The target is a DUF424 family protein from a Candidatus Woesearchaeota archaeon.

Target sequence: MIFVKEHIHNNRKLLAICDGNLIGKIFEEGDKILNVSKNFYHGEPMFEKDILKLIEDNILLNIVGDESIKFALKNELIDKKGIIRIKNIPHAMLL

Starting binder sequence: MKDLADYFDKLTVFVKAGEFQFDMPEIIKKAKKLVEQGDERSVDAALDFAEAVLNSEAPLSKKERKEIESIYKKAKELRKALQ

Backbone model:
């Protein structure tokens, strides 16, 4: 299940989009760390069609997990080249 | 990302939201360049970013914190001079 947390600062919207089973976990690989912190990622469960309703021009995105990244790629929200993997967990951002 | 000031305005949103998973040495290098541009827009963006980081729970090394503090002080001085 995909979780979405909306962050609004300086009149800009940022969506933290994440696979629910990853929330609260920390993944380390070499000198890289992926911290799926509850404060940033623990929003509301949301169906893909409803997530799309939140997308607007100049949206900022932070996306973690296989299901969430698949959704983002399917809807052309991110570029495949921008995906990094830590312990095989994919993470991408749209700035 | 058309200019460096806009890039830092966006990074500031992530910092305020509690996201700290950045390549901090690279970001610091770019922030120093932003301050060196010296115009009001760049100085304001650098000041806002440095302040957000220093007021956050970002895990900074001792060196990184000192560098961010230096950027903050420089931006603050330049902003005062531009008034």
């Amino acid at each position: 299940m995909i979780f979405v947390k909306e962050h609004i600062h300086n009149n800009r919207k940022l969506l933290a989009i994440c696979d629910g089973n990853l929330i609260g976990k920390i993944f380390e690989e070499g000198d890289k760390i992926l911290n799926v912190s509850k404060n940033f990622y623990h929003g509301e469960p949301m169906f893909e069609k409803d997530i799309l309703k939140l997308i607007e021009d100049n949206i900022l995105l932070n996306i973690v997990g296989d299901e969430s990244i698949k959704f983002a790629l399917k809807n052309e929200l991110i570029d495949k080249k921008g995906i990094i993997r830590i312990k095989n967990i994919p993470h991408a951002m749209l700035l | 990302m058309k200019d460096l000031a806009d890039y830092f305005d966006k990074l500031t949103v992530f910092v305020k939201a509690g996201e700290f998973q950045f390549d901090m040495p690279e970001i610091i290098k770019k922030a120093k360049k932003l301050v060196e541009q010296g115009d009001e827009r760049s100085v304001d963006a650098a000041l806002d970013f440095a302040e957000a980081v220093l007021n956050s729970e970002a895990p900074l090394s001792k060196k990184e914190r000192k560098e961010i503090e230096s950027i903050y002080k420089k931006a603050k001085e330049l902003r005062k001079a531009l008034q």

Every structure and binding effect described here is a computational prediction, and none has been measured.

## Round 1: positions 10, 13 and 18

The binder receives isoleucine in place of Lys10, tyrosine in place of Val13 and leucine in place of Gly18, a combination expected to reduce affinity greatly. The variant has no reliable pose. Val13, in the binder's first helix, originally lies against target Arg12 and Leu60, where tyrosine may be too bulky.

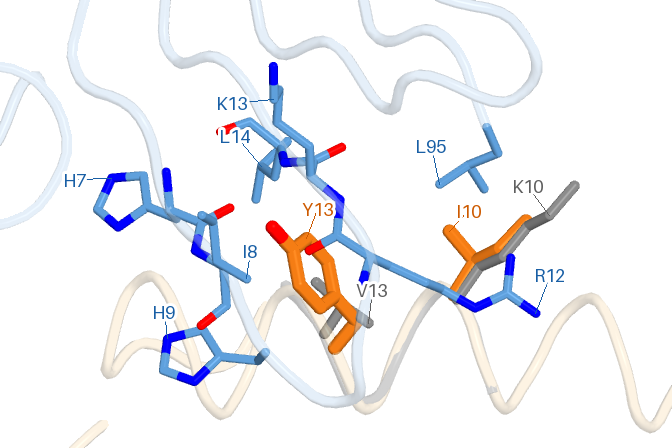
Isoleucine in place of Lys10 and tyrosine in place of Val13 are laid onto the earlier pose near target His9, Arg12 and Leu95, with old side chains gray, new ones orange and target residues blue. Throughout, dashed lines are the polar contacts of just the one model drawn; the description keeps to bonds found in a majority of the models.

## Round 2: positions 10 and 17

Arginine in place of Lys10, with leucine in place of Ala17, is computed to be strongly unfavorable. Arg10 gains a hydrogen bond to target Asn58 but keeps a positive charge beside target Arg12. Leu17 touches the same target residues as alanine, His7 and Phe40, while binder Lys16 loses its hydrogen bonds, suggesting that the added bulk displaces the helix.

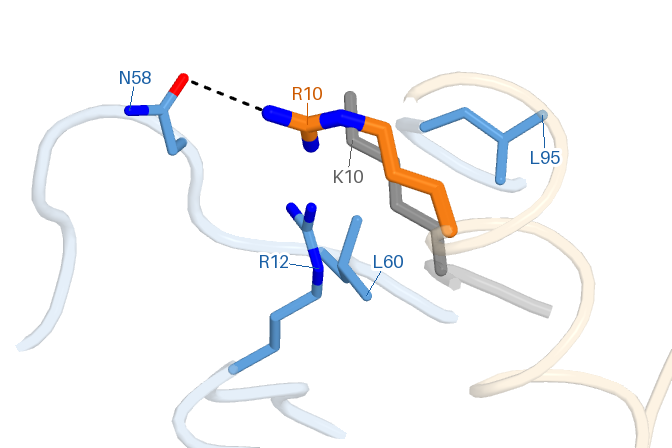
Arginine in place of Lys10 is shown with target Arg12, Asn58, Leu60 and Leu95.

## Round 3: positions 19 and 21

Glycine in place of Glu19 and asparagine in place of Gln21, both in a binder loop, are expected to enhance affinity greatly. The shorter Asn21 keeps its contact with target Leu34 and its hydrogen bond to the Asn35 backbone, and adds one to Tyr41. Glycine withdraws an acidic side chain from target Phe40 and may let the loop settle. The two effects cannot be separated, and both replacements enter the parent sequence, the design on which later rounds build.

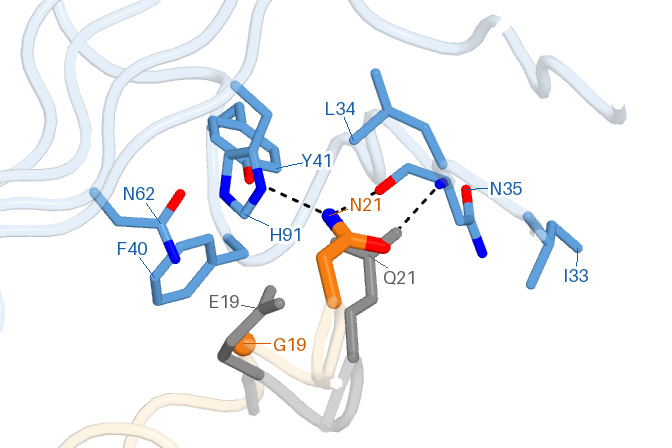
Asparagine in place of Gln21 and glycine in place of Glu19 appear with target Leu34, Asn35, Phe40 and Tyr41.

## Round 4: positions 14 and 48

With methionine in place of Phe14 and glutamate in place of Asp48, predicted affinity is essentially unchanged, and the parent sequence stays. Methionine keeps target Leu14, Asn62 and Met93 but gives up Leu60, Leu61 and Leu95. Glu48 reaches from the third helix to hydrogen-bond with target Asn10, which may offset that loss.

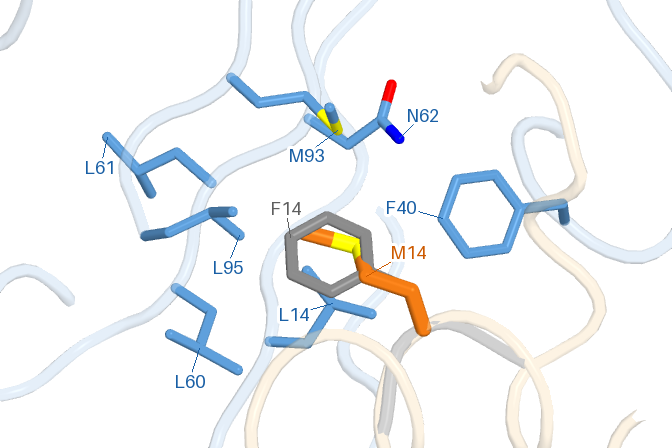
Methionine in place of Phe14 is shown among target Leu14, Leu60, Asn62 and Met93.

## Round 5: positions 7 and 17

Glutamine in place of Tyr7, together with isoleucine in place of Ala17, is strongly disfavored by the calculation. Glutamine scarcely reaches target Leu95, against which the tyrosine ring rests. Ile17 adds contact with target His9, but binder Val13 loses its packing and the salt bridge from binder Asp6 to target Arg12 breaks. A larger residue at 17 again seems to unseat the helix.

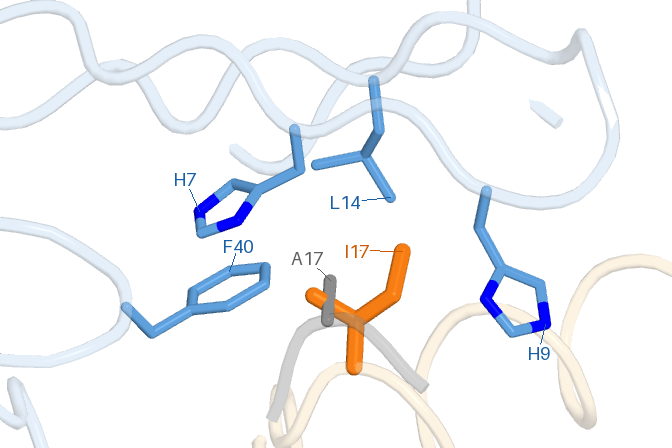
Isoleucine in place of Ala17 is shown with target His7, His9 and Phe40.

## Round 6: positions 16 and 19

Arginine in place of Lys16 and methionine in place of Gly19 are expected to hurt binding. Arginine preserves the hydrogen bonds to target His9 and Asn10, though it no longer packs against Asn10. Met19 gains contact with target Phe40 and Asn62, perhaps at the cost of a loop shape that glycine allows.

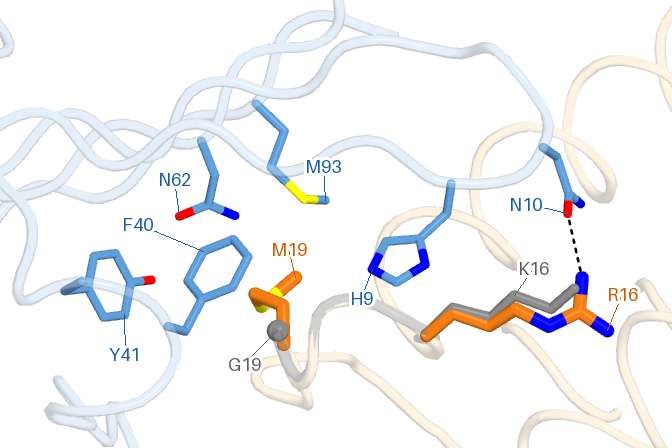
Arginine in place of Lys16 and methionine in place of Gly19 appear with target His9, Asn10, Phe40 and Asn62.

## Round 7: positions 14 and 16

A binder with histidine in place of Phe14 and leucine in place of Lys16 is much less likely to bind, by the model. Histidine hydrogen-bonds to target Asn62 but loses Leu60 and Leu61, and its polar ring probably suits this largely nonpolar patch poorly. Leucine lacks the amino group with which lysine bonds to target Asn10.

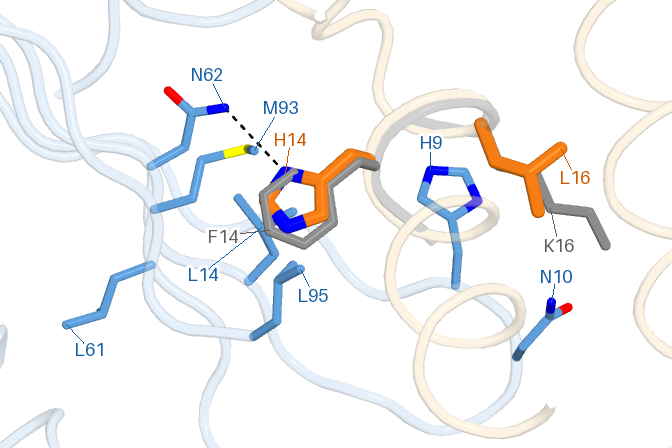
Histidine in place of Phe14 and leucine in place of Lys16 appear with target His9, Asn10, Leu14 and Asn62.

## Round 8: positions 14, 22 and 79

Methionine in place of Phe14, isoleucine in place of Phe22 and lysine in place of Arg79 are together computed to be unfavorable. Met14 again gives up target Leu60 and Leu61, while Ile22 retains the loop's contact with target Met93. Position 79, in the fourth helix, has no persistent target contact with either side chain. The contacts do not single out a cause.

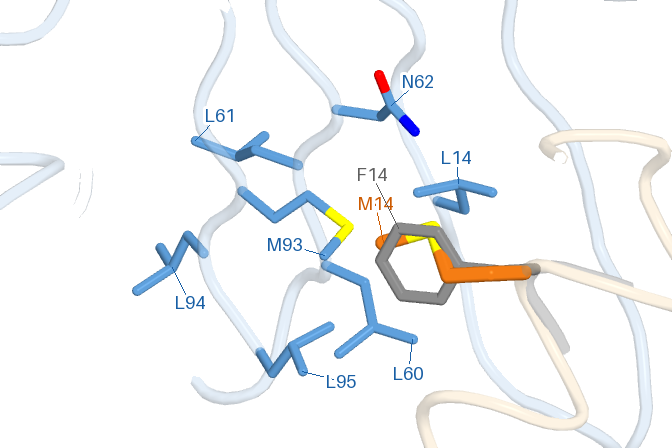
Methionine in place of Phe14 is shown with target Leu14, Asn62, Met93 and Leu95.

## Round 9: positions 14 and 22

Pairing methionine in place of Phe14 with glutamate in place of Phe22 is expected to reduce affinity sharply. Glu22 hydrogen-bonds to target His91 but also lies against the nonpolar Met93. Since Met14 appears in milder outcomes, the likelier cost is shielding this new charge from water.

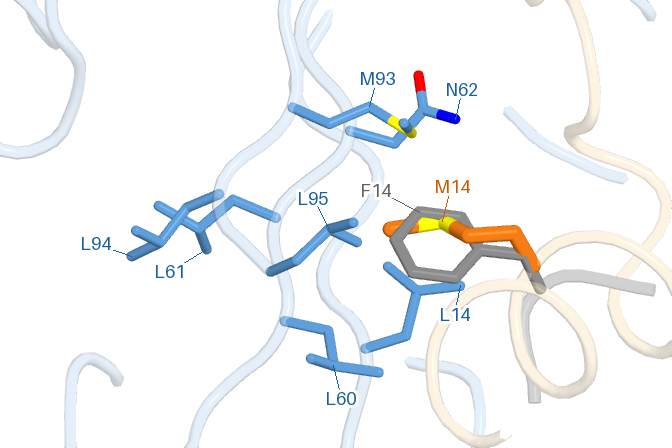
Methionine in place of Phe14 appears beside target Leu14, Leu60, Met93 and Leu95.

## Round 10: positions 16 and 19

The calculation strongly disfavors tyrosine in place of Lys16 combined with isoleucine in place of Gly19, and finds no dependable pose. A rigid ring may be unable to reproduce lysine's bond to target Asn10, and branched isoleucine may restrict the loop.

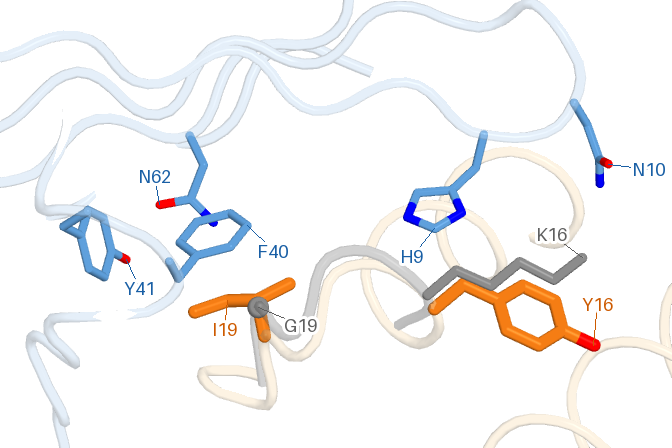
Tyrosine in place of Lys16 and isoleucine in place of Gly19 appear with target His9, Asn10 and Phe40.

## Round 11: positions 7, 9 and 14

Threonine in place of both Tyr7 and Asp9, with tyrosine in place of Phe14, is expected to hurt. Tyr14 keeps most of phenylalanine's packing and hydrogen-bonds to the target backbone at Leu61 and Leu94. Position 9 remains marginal to target Arg12. Thr7 only grazes target Leu95, a plausible source of the loss.

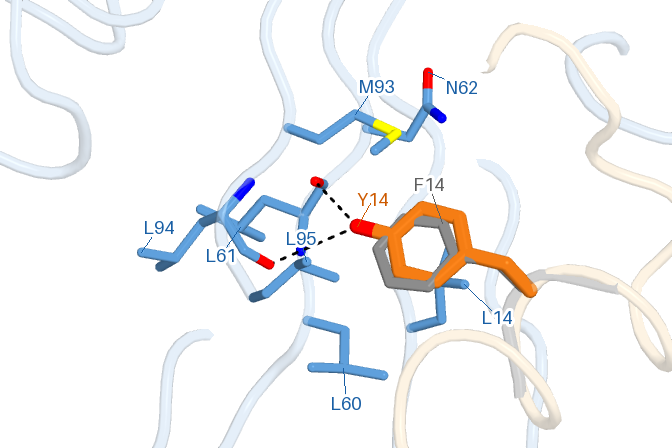
Tyrosine in place of Phe14 is shown with target Leu14, Leu61, Met93 and Leu94.

## Round 12: positions 13 and 14

Alanine in place of Val13 and leucine in place of Phe14 make the binder far less likely to bind, by the model. Alanine loses target His9 and Leu60, and leucine touches only target Leu14 and Phe40, leaving Asn62 and Met93 behind. Nonpolar character alone seems insufficient without the reach to cover this surface.

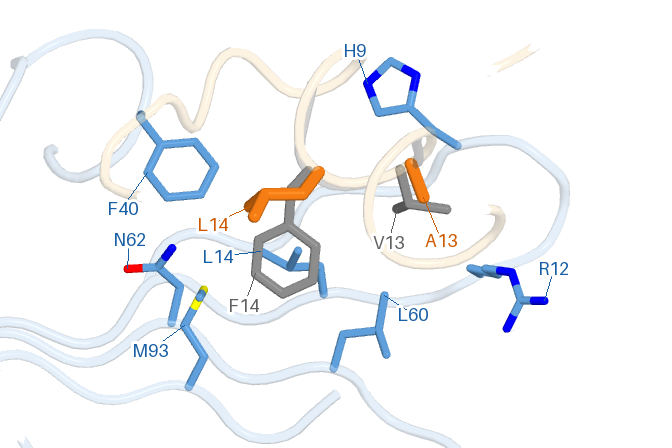
Leucine in place of Phe14 and alanine in place of Val13 appear with target Arg12, Leu14, Phe40 and Leu60.

## Round 13: positions 7, 14 and 17

Asparagine in place of both Tyr7 and Phe14, with glutamate in place of Ala17, is computed to be highly unfavorable. The model cannot place this variant with confidence. All three replacements put polar groups where the parent helix packs against the target, probably removing much of its hydrophobic grip.

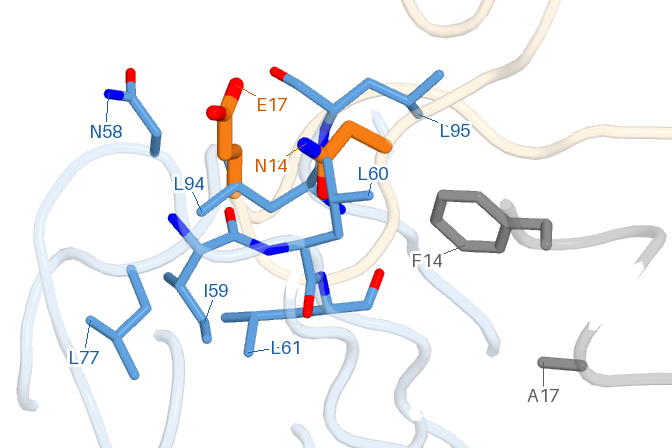
Asparagine in place of Phe14 and glutamate in place of Ala17 are laid onto the earlier pose, with target Leu60, Leu61 and Leu95 drawn.

## Round 14: positions 10, 17 and 19

A large reduction in affinity is expected from glutamate in place of Lys10, aspartate in place of Ala17 and proline in place of Gly19. No trustworthy pose emerges. Glutamate could in principle complement target Arg12, but aspartate would bring a charge against target Phe40, and proline would stiffen the loop.

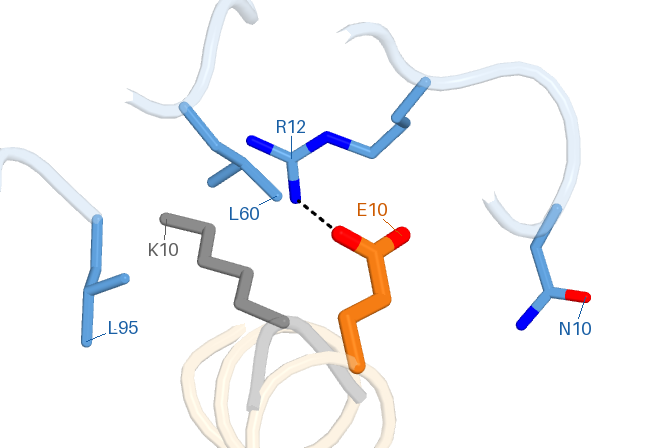
Glutamate in place of Lys10 is shown with target Arg12, Leu60 and Leu95.

## Round 15: positions 10, 13 and 19

Alanine in place of Lys10, isoleucine in place of Val13 and valine in place of Gly19 are expected to hurt considerably. Ala10 loses target Leu60, suggesting that lysine's long hydrocarbon stem matters. Ile13 keeps valine's partners and Val19 meets target Phe40, yet binder Asp6 loses its salt bridge and binder Lys16 its bond to target Asn10.

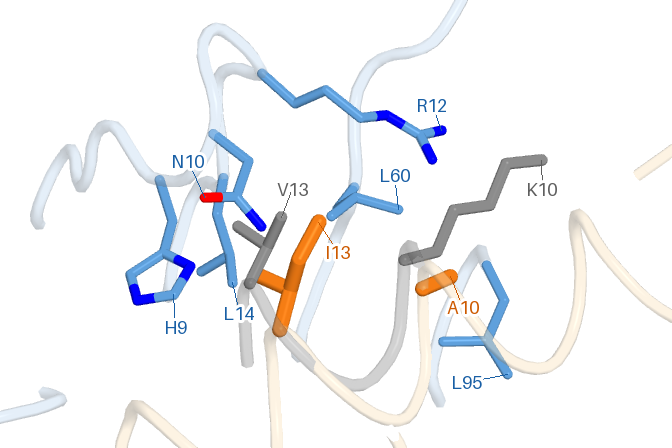
Isoleucine in place of Val13 and alanine in place of Lys10 appear with target His9, Arg12, Leu60 and Leu95.

## Round 16: positions 1, 14 and 22

Proline in place of Met1, methionine in place of Phe14 and isoleucine in place of Phe22 are favored by the calculation, and all join the parent sequence. Met14 rests on target Leu14, Asn62 and Met93, Ile22 keeps Met93, and Pro1 merely brushes Leu95. These contacts do not explain the gain. Round 8 shares Met14 and Ile22, so the difference points to gaining Pro1, retaining Arg79, or both.

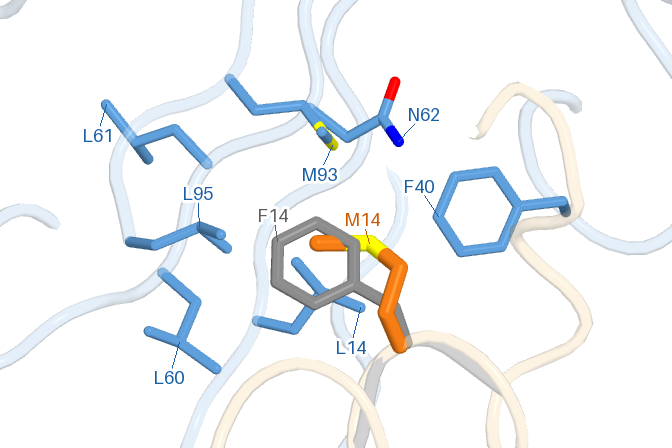
Methionine in place of Phe14 is shown against target Leu14, Asn62 and Met93.

## Round 17: positions 16 and 19

Arginine in place of Lys16, now with leucine in place of Gly19, is computed to be very unfavorable. Arg16 loses the hydrogen bond to target Asn10. Leu19 meets target Phe40, but binder Ile22 leaves target Met93 and binder Val13 leaves target His9, as though filling position 19 shifts the interface.

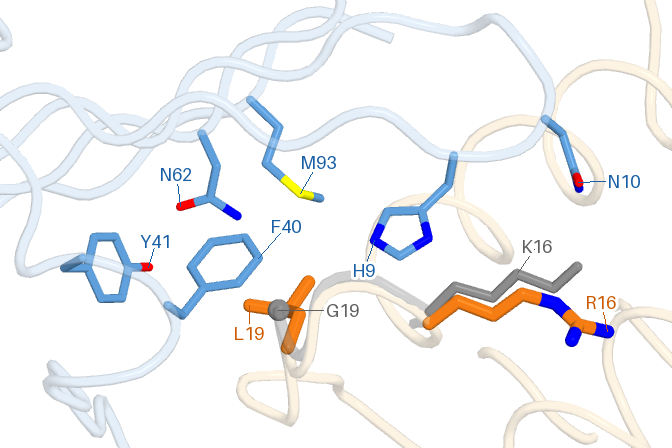
Arginine in place of Lys16 and leucine in place of Gly19 appear with target His9, Asn10, Phe40 and Met93.

## Round 18: positions 1 and 21

Methionine in place of Pro1, with aspartate in place of Asn21, is expected to reduce affinity substantially. Met1 gains contact with target Leu95, but Asp21 loses target Leu34 and the hydrogen bonds to Asn35 and Tyr41. Aspartate has asparagine's shape but is charged and lacks its side-chain hydrogen donor, which may explain the loss, although the change at position 1 could contribute.

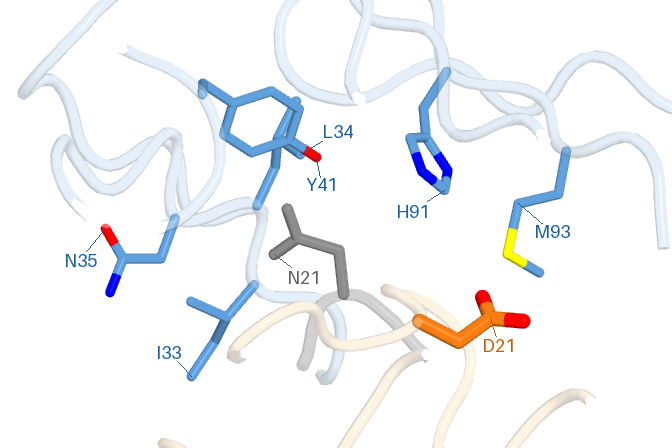
Aspartate in place of Asn21 is shown with target Leu34, Asn35, Tyr41 and His91.

## What the predictions favor

The best design is that of round 16, which carries Pro1, Met14, Gly19, Asn21 and Ile22. It has a confidently modelled interface and is expected to have much greater affinity than the starting binder.

Final binder sequence: PKDLADYFDKLTVMVKAGGFNIDMPEIIKKAKKLVEQGDERSVDAALDFAEAVLNSEAPLSKKERKEIESIYKKAKELRKALQ

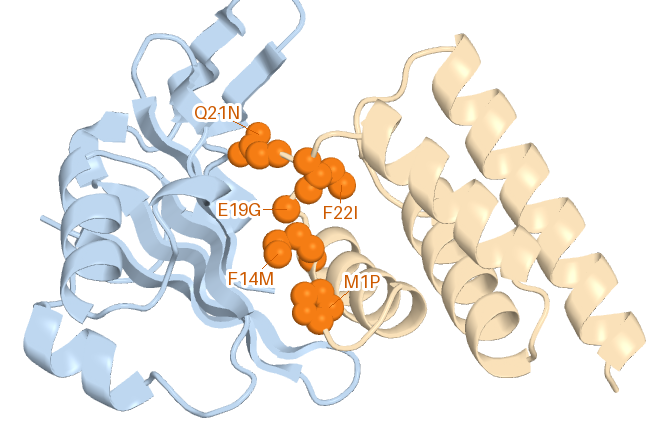
The final complex shows the target in pale blue and the binder in pale orange, with side chains that differ from the start as orange spheres.

The predictions favor a binder whose first helix and following loop carry the interface, though every preference is inferred from replacements made in combination. In the helix, Tyr7 and the stem of Lys10 cover target Leu95, and Lys10 and Val13 cover target Leu60. Position 14 suits methionine or phenylalanine, both able to span target Leu14, Asn62 and Met93. Position 17 is best kept as small as alanine against target His7 and Phe40. Binder Asp6 pairs with target Arg12, and binder Lys16 hydrogen-bonds to target Asn10.

In the loop, the calculation favors glycine at 19, a neutral asparagine at 21 to bond with target Asn35 and Tyr41, and a nonpolar residue at 22 against target Met93. It argues against added bulk at 17 or 19, small polar residues at 7, smaller residues at 13 and 14, and acidic groups at 17, 21 or 22. An extra contact or hydrogen bond seldom improves predicted binding when existing interactions are lost along with it.